Tuning a nanobody against a Polymorphobacter endonuclease domain

The target, an endonuclease domain-containing protein from Polymorphobacter: MRNDPTKPEAVLWSHLRASQTGYKFRRQSVIEPYIVDFFCPLVGLVVELDGATHRAEQDIRRDDDLLQKGFKVLRFGNAEVSADIDRVLDAIFVTARAMPPRFGPLPHPPAPSPEWEGGQ

The starting binder, a 121-residue nanobody: QVQLVESGGGLVQAGGSLRLSCAASGFTFSDEPMYWYRQAPGKEREWVAAIDGDEGITRYADSVKGRFTISRDNAKNTVYLQMNSLKPEDTAVYYCNVLVESSGGTFSDYWGQGTQVTVSA

Structure prediction before any mutation:
């Protein structure tokens, strides 16, 4: 868990909090059991910044879990953010605009409690 | 406790209109995006429309663009789906949905029980 943002995280957040993509993002959101770097609830878009790459299998499982909850994950390297923030922001905007919210299969709604049927 | 209650479904002929409502309680309504989904018999649930908090950006599935309009009334804690030019393929149970952020930053899904819309040829 990151307590302080990296410089690329701070740079990206400064643009996202200003709504430069036109979409509202939250930082360090919890979508159990995960803490995600940036999250746009409207479209269910998660944006992750990765420094080192040698956790690929865990990232695949994490991304698959999030997809099953209806959330898409975009990943960028820290170097990409440092080299060309405008390209990163364009990719985020294009994805947010193109994707339906909560893409993928969704869980069934929970069954109603019997208590609501009988006068509680 | 978060509750969502849909209403306004019914039987309507093709070309007709219906307005669905979803009354919400148990969270700060104006802060959270609201969604409509639908599930036709034998099919997976699909997203229909979304509206951001503060009556911001609206989004629509391609199959309903130009026919359906999502709106919200933050004073009444209610989200609406105006459905015009209805087609038989719009027949489904329609669900209201919200992702609520707790004070600790945790997002949790909540769903209503659904309202049936049936469009006859």
């Amino acid at each position: 868990m990151r307590n302080d943002p990296t410089k690329p995280e701070a740079v990206l957040w400064s643009h996202l909090r200003a709504s430069q993509t036109g979409y509202k993002f939250r930082r360090q959101s919890v979508i159990e059991p995960y803490i995600v770097d940036f999250f746009c609830p409207l479209v269910g878009l998660v944006v992750e910044l990765d420094g080192a790459t040698h956790r690929a299998e865990q990232d695949i499982r994490r991304d698959d879990d999030l997809l099953q909850k209806g959330f898409k994950v975009l990943r960028f390297g820290n170097a990409e953010v440092s080299a060309d923030i405008d390209r990163v922001l364009d990719a985020i905007f294009v994805t947010a605009r193109a994707m339906p919210p909560r893409f993928g299969p969704l869980p069934h709604p929970p069954a109603p409690s019997p208590e609501w049927e009988g006068g509680q | 406790q978060v509750q969502l209650v849909e209403s306004g479904g019914g039987l309507v002929q093709a070309g007709g209109s219906l307005r669905l409502s979803c009354a919400a309680s148990g969270f700060t309504f104006s802060d959270e995006p609201m969604y409509w989904y639908r599930q036709a018999p034998g099919k997976e649930r699909e997203w229909v429309a979304a509206i951001d908090g503060d009556e911001g950006i609206t989004r629509y599935a391609d199959s309903v663009k130009g026919r359906f309009t999502i709106s919200r009334d933050n004073a009444k804690n209610t989200v609406y789906l105006q459905m015009n030019s209805l087609k038989p393929e719009d027949t489904a149970v329609y669900y209201c949905n919200v992702l609520v952020e707790s004070s600790g930053g945790t997002f949790s899904d909540y769903w209503g029980q659904g309202t049936q819309v049936t469009v006859s040829a």

The site combines short strands around target R26, V30 and F39 with loops carrying L42, P101 and R102. The nanobody meets it with all three CDR loops and part of its framework, mixing hydrophobic packing with salt bridges to target K24, R26 and R102.

All structures and binding effects here come from computation, and none has been measured. Residues are numbered sequentially along each chain, with no antibody scheme. Each candidate makes changes to the parent sequence, the best binder so far, and is compared with it.

1. D109->E lengthens a CDR3 side chain that forms a salt bridge with target R102. The change is predicted to be very damaging, and no reliable binding pose emerges. Since the charge is the same, the extra methylene probably fits poorly here.

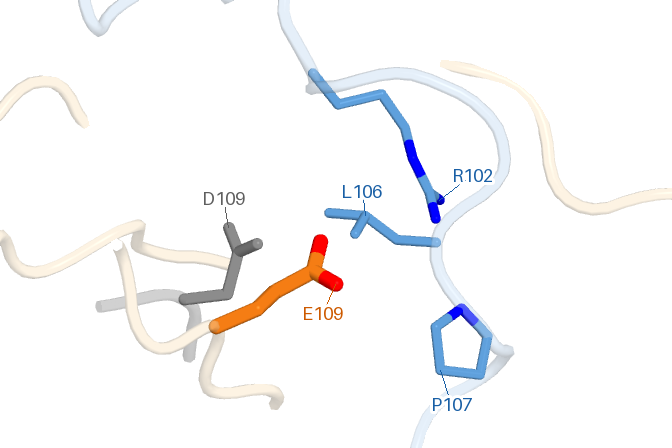
D109->E near target R102, L106 and P107, with the old side chain in gray, the new one in orange and target residues in blue. Throughout, dashed lines are the polar contacts of just the one model drawn; the text follows the consensus of the predictions, so the two can differ.

2. P33->D, E101->W and F107->V come together. In CDR1, P33 rests on target P41 and L42. In CDR3, E101 pairs with target R26, while F107 lies against target R26, S29, F39 and P41. Predicted affinity falls steeply, leaving no dependable model of the complex. Burying a charge, breaking a salt bridge and removing a ring could each contribute.

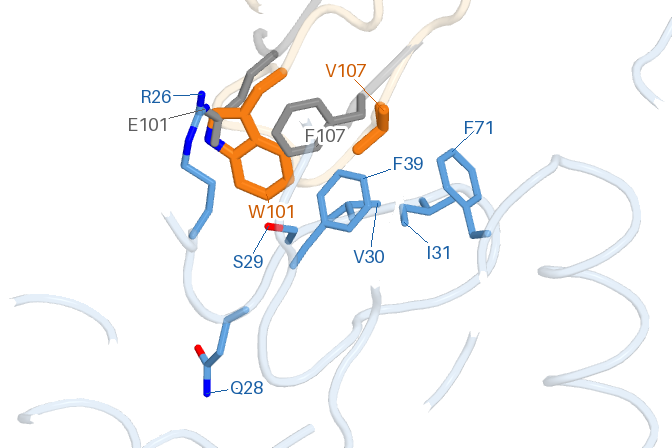
F107->V and E101->W beside target R26, S29, V30 and F39.

3. Next are I51->T, L99->I and F107->L. I51 in CDR2 only grazes target L42, L99 in CDR3 touches target F71, and F107 covers the patch around target F39. This candidate is expected to be a weaker binder, and its placement is uncertain. Both CDR3 replacements remain hydrophobic, so shape may matter, though I51->T could also be responsible.

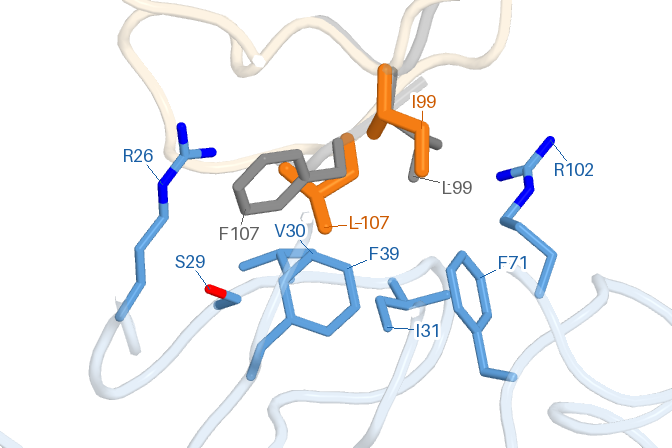
F107->L and L99->I with target R26, F39 and F71.

4. A50->D and D52->T alter CDR2 residues that sit against target P101 and L42, respectively, while D109->N neutralizes the partner of target R102. The combination is predicted to be severely damaging, with no convincing pose. One plausible cost is pressing a carboxylate against a proline ring.

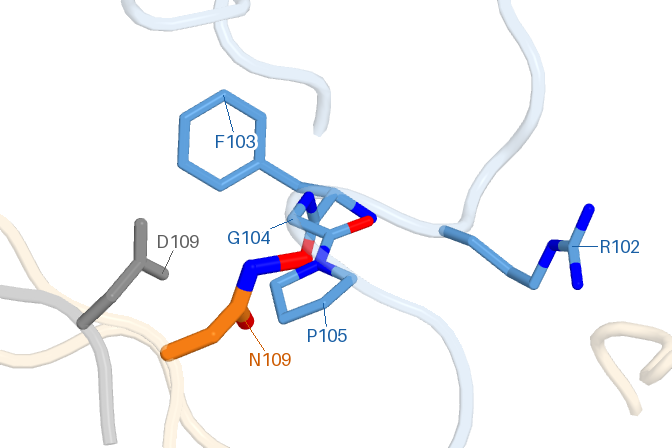
D109->N alongside target R102 and F103.

5. This candidate combines R59->L, G105->K and T106->I. R59 in CDR2 hydrogen-bonds to the backbone of target A96, R97 and M99. In CDR3, G105 makes a backbone hydrogen bond with target V30, and T106 leans on that valine. Predicted affinity rises, and this becomes the parent sequence. L59 now packs against target L42, K105 keeps the V30 bond and adds one to the backbone of target R27, and I106 reaches target V30 and E32. Added hydrophobic contact may outweigh the arginine's lost bonds, but no single change can take the credit.

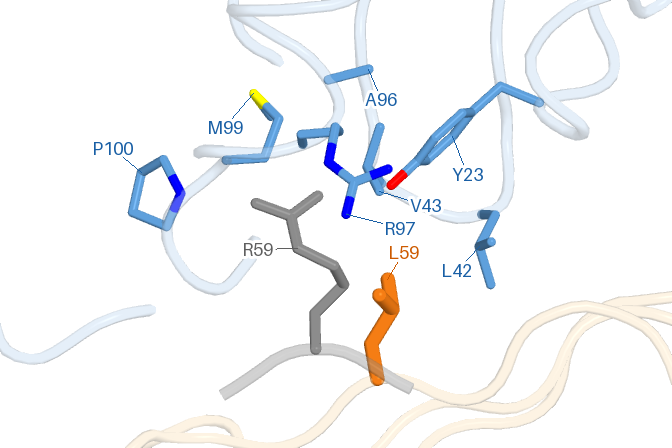
R59->L among target Y23, L42, A96, R97 and M99.

6. P33->D, K105->D and D109->N affect the proline on target P41 and L42, the lysine bonded to target R27 and V30, and the salt bridge to target R102. A much weaker binder is expected, and the model cannot place it with confidence. An acid at 33 may again suit its nonpolar neighbors poorly, although the other changes cloud the reading.

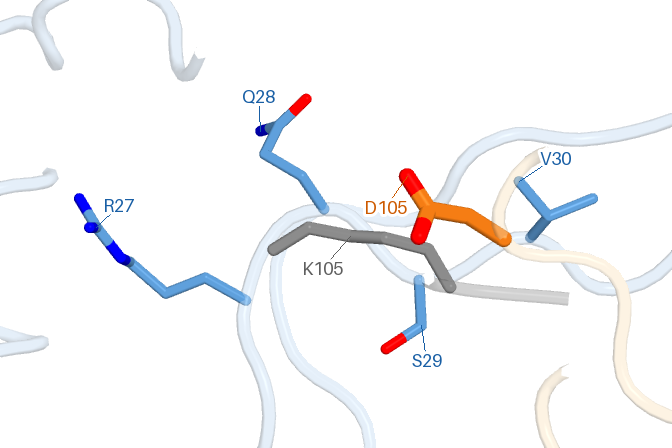
K105->D next to target R27, Q28, S29 and V30.

7. I57->F enlarges a CDR2 residue touching target G22, Y23 and L42. Predicted affinity falls. The ring reaches the same residues, while binder E32 loses its salt bridge to target R26 and binder D52 loses contact with target L42. In this pose, the extra bulk seems to disturb other contacts without finding new partners.

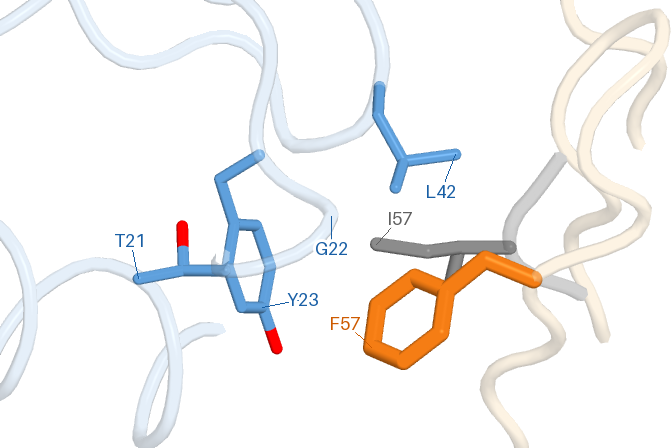
I57->F facing target G22, Y23 and L42.

8. E32->G in CDR1 and D109->S in CDR3 remove the acids paired with target R26 and R102, respectively, and G104->S alters a CDR3 position with no stable contact. Together they are predicted to be advantageous, and all three enter the parent sequence. The pose shifts: G32 and S104 only brush the target, but S109 and binder L99 settle against target F103. Binder Y35 and Y37 gain hydrogen bonds to the backbone of target L42 and P101, respectively, while binder I57 and L59 leave L42. The new seating apparently more than repays two lost salt bridges, though which change brings it about is unresolved.

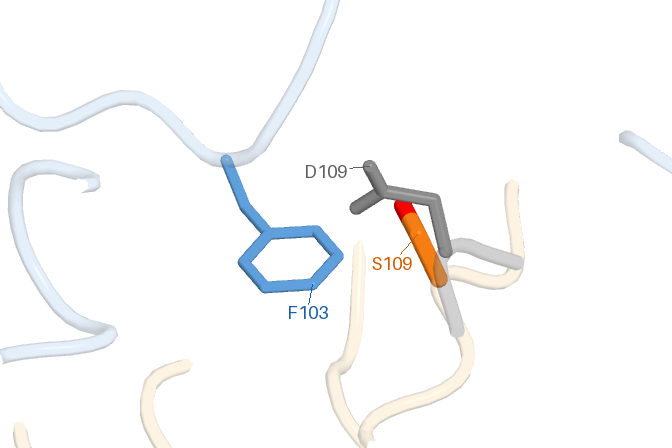
D109->S and target F103, with the earlier binder superimposed on the new pose.

9. P33->S, E55->Y and L99->M replace the proline on target P41 and L42, a CDR2 residue with no lasting contact, and the leucine on target F103. Predicted affinity falls sharply, and no trustworthy pose remains. Serine and methionine are more flexible than the residues they replace, which may loosen both contacts.

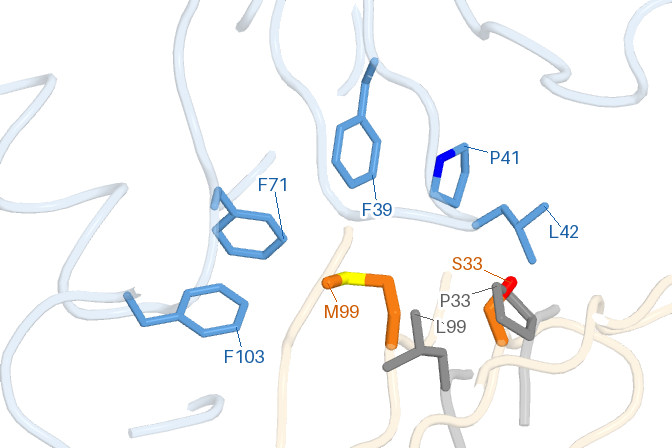
L99->M and P33->S near target P41, L42 and F103.

10. L99->F, F107->L and S109->G change three CDR3 residues that all touch target F103, with F107 also spanning target R26, F39 and P41. The set is predicted to be highly damaging and yields no credible complex. Swapping the ring and the leucine probably fails to rebuild the same surface, and glycine may slacken the loop.

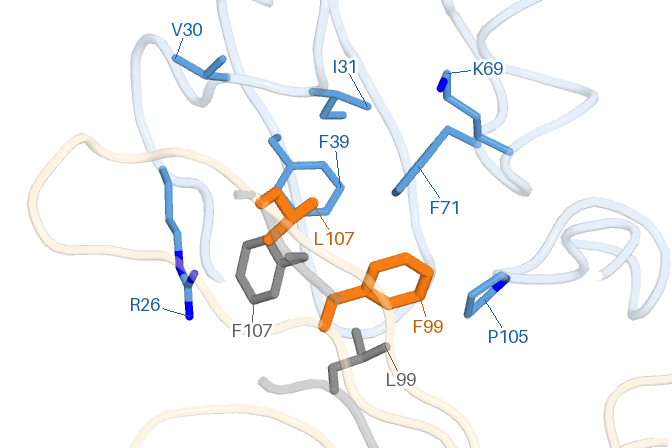
F107->L and L99->F with target R26, V30, F39 and F71.

11. Y35->I replaces a CDR1 tyrosine that hydrogen-bonds to the backbone of target P41 and L42 and lies against target L42, P101 and R102. The change is predicted to be tolerated, with about the same affinity, so the parent sequence keeps Y35. I35 loses those bonds but touches target P101, R102 and F103. Binder P33 and N97 also reach F103, while binder F107 leaves it and binder Y37 loses its hydrogen bond. New packing appears to balance the losses.

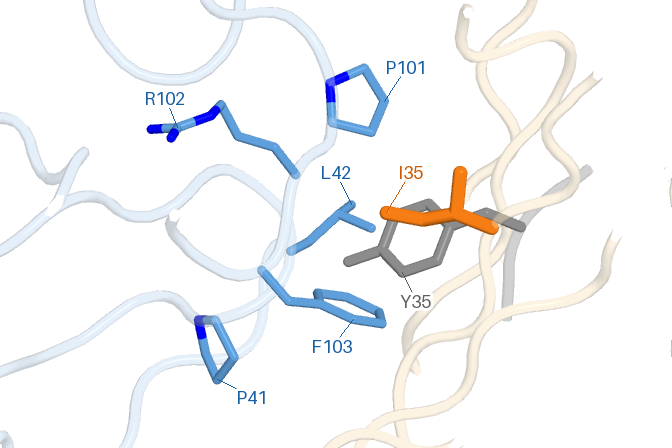
Y35->I amid target P41, L42, P101, R102 and F103.

12. I57->F returns, now in a parent sequence where I57 touches only target G22. This time a stronger binder is expected, and F57 is carried forward. The pose adjusts, and the ring spans target G22, Y23 and L42. In candidate 7, isoleucine already reached all three, whereas here the larger side chain recovers missing contacts. That difference likely explains the opposite outcomes.

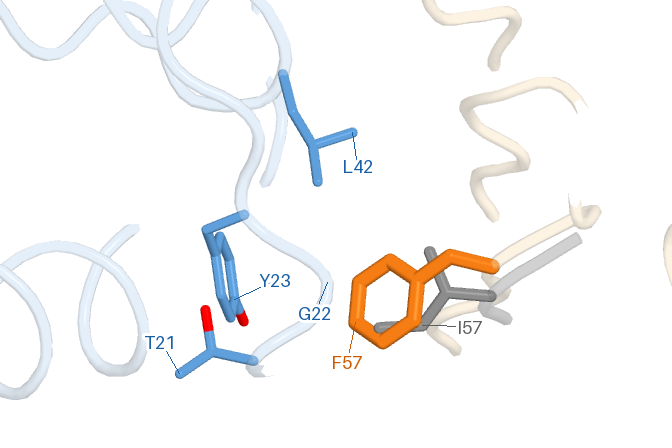
I57->F beside target T21, G22, Y23 and L42.

13. D31->T, P33->K and E55->A alter CDR1 and CDR2. Both acids skim target K24, D31 also brushes target R26, and P33 sits on target P41 and L42. Predicted affinity falls a long way, with no well-defined pose. Removing two acids and adding a lysine may be unfavorable beside these basic residues, as may losing the proline's packing.

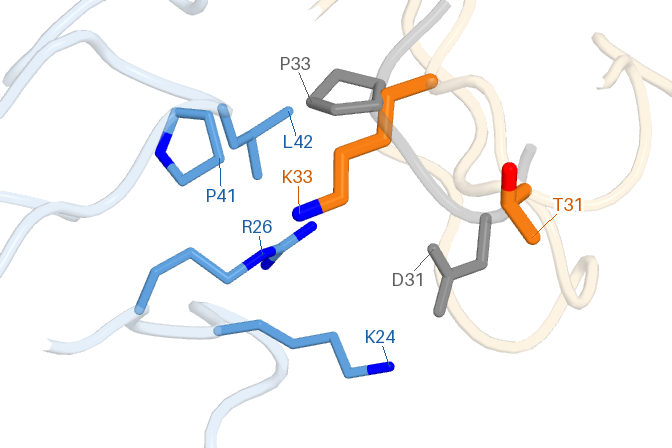
P33->K and D31->T near target K24, R26, P41 and L42.

14. D52->T, L99->F and F107->M replace the aspartate against target L42, the leucine on target F103, and the ring between target F39, P41 and F103. The result is expected to be a far weaker binder, whose position is unresolved. Methionine lacks the ring's flat face, and phenylalanine may crowd position 99, but these effects cannot be separated.

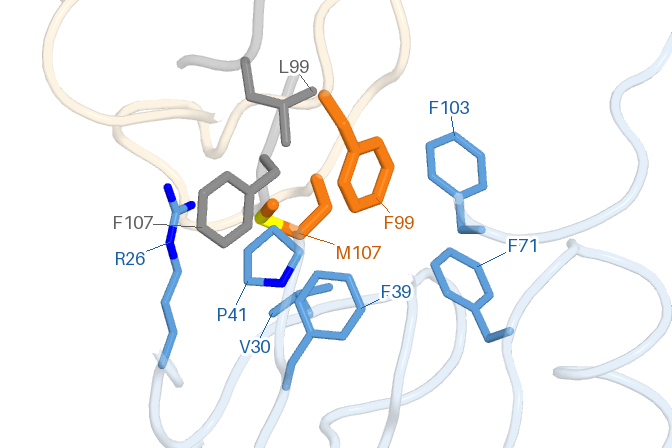
F107->M and L99->F around target F39, P41 and F103.

15. L99->N puts a polar amide of similar size in place of the leucine against target F103. On its own, it is predicted to be very damaging, and no reliable pose is found. This suggests that position 99 needs a nonpolar surface to meet the aromatic ring.

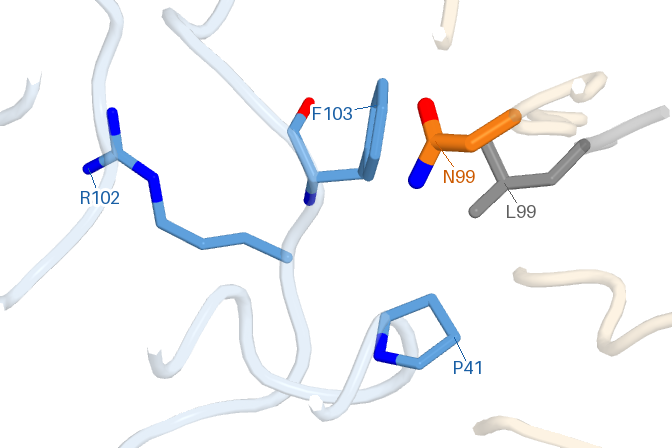
L99->N by target P41, R102 and F103.

16. L59->Y changes a residue on target Y23 and P101, S104->L one that grazes target V30, and F107->V the ring against target R26, F39, P41 and F103. Predicted affinity falls greatly. In a shifted pose, Y59 touches target L42 and P101, and L104 still makes little contact. V107 bonds to the backbone of target V30 and touches target I31 and F39, but misses R26, P41 and F103. Binder Y35 loses its bond to target L42, and binder F57 slips off that leucine. A smaller side chain at 107 is a likely contributor, despite some new contacts elsewhere.

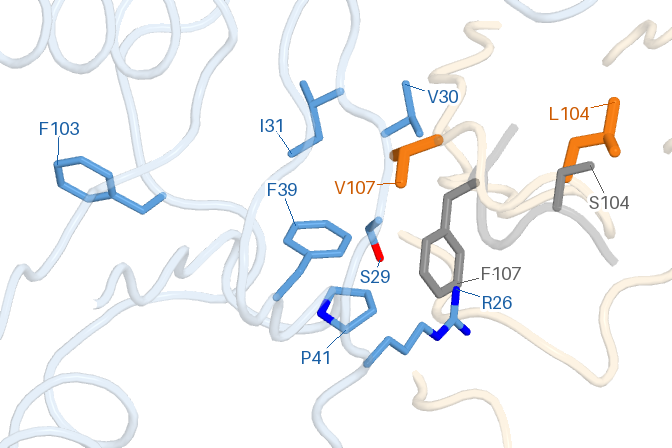
F107->V and S104->L with target R26, V30, F39, P41 and F103.

The best design is candidate 12, which carries E32->G, I57->F, R59->L, G104->S, G105->K, T106->I and D109->S. It has a confidently modelled interface and is expected to be a far stronger binder than the starting nanobody.

Its sequence: QVQLVESGGGLVQAGGSLRLSCAASGFTFSDGPMYWYRQAPGKEREWVAAIDGDEGFTLYADSVKGRFTISRDNAKNTVYLQMNSLKPEDTAVYYCNVLVESSSKIFSSYWGQGTQVTVSA

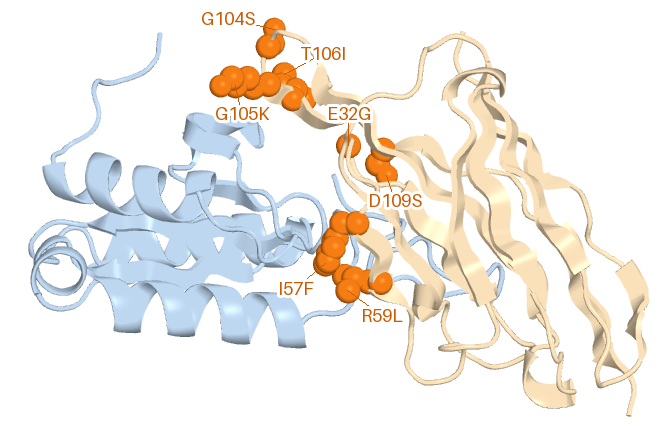
The final complex, with the target in pale blue, the binder in pale orange and side chains that differ from the start as orange spheres.

For this target, the predictions favor close hydrophobic packing around target P41, L42, P101 and F103. On the binder, they favor leucine at 99, phenylalanine at 107 and proline at 33. Every candidate replacing one of these has lower predicted affinity, though only L99->N is tried alone. Position 35 accepts tyrosine or isoleucine, and an aromatic at 57 helps when the pose leaves it new surface to cover.

The favored design also has nonpolar residues at binder 59 and 106, a small serine at 109, a backbone bond from K105 to target V30, and a salt bridge from binder E101 to target R26. The starting salt bridges from binder 32 and 109 can be traded for a better fit. The predictions argue against a polar residue at 99 and, in the starting pose, a longer acid at 109. More tentatively, they discourage a charge at 33 or giving up the ring at 107.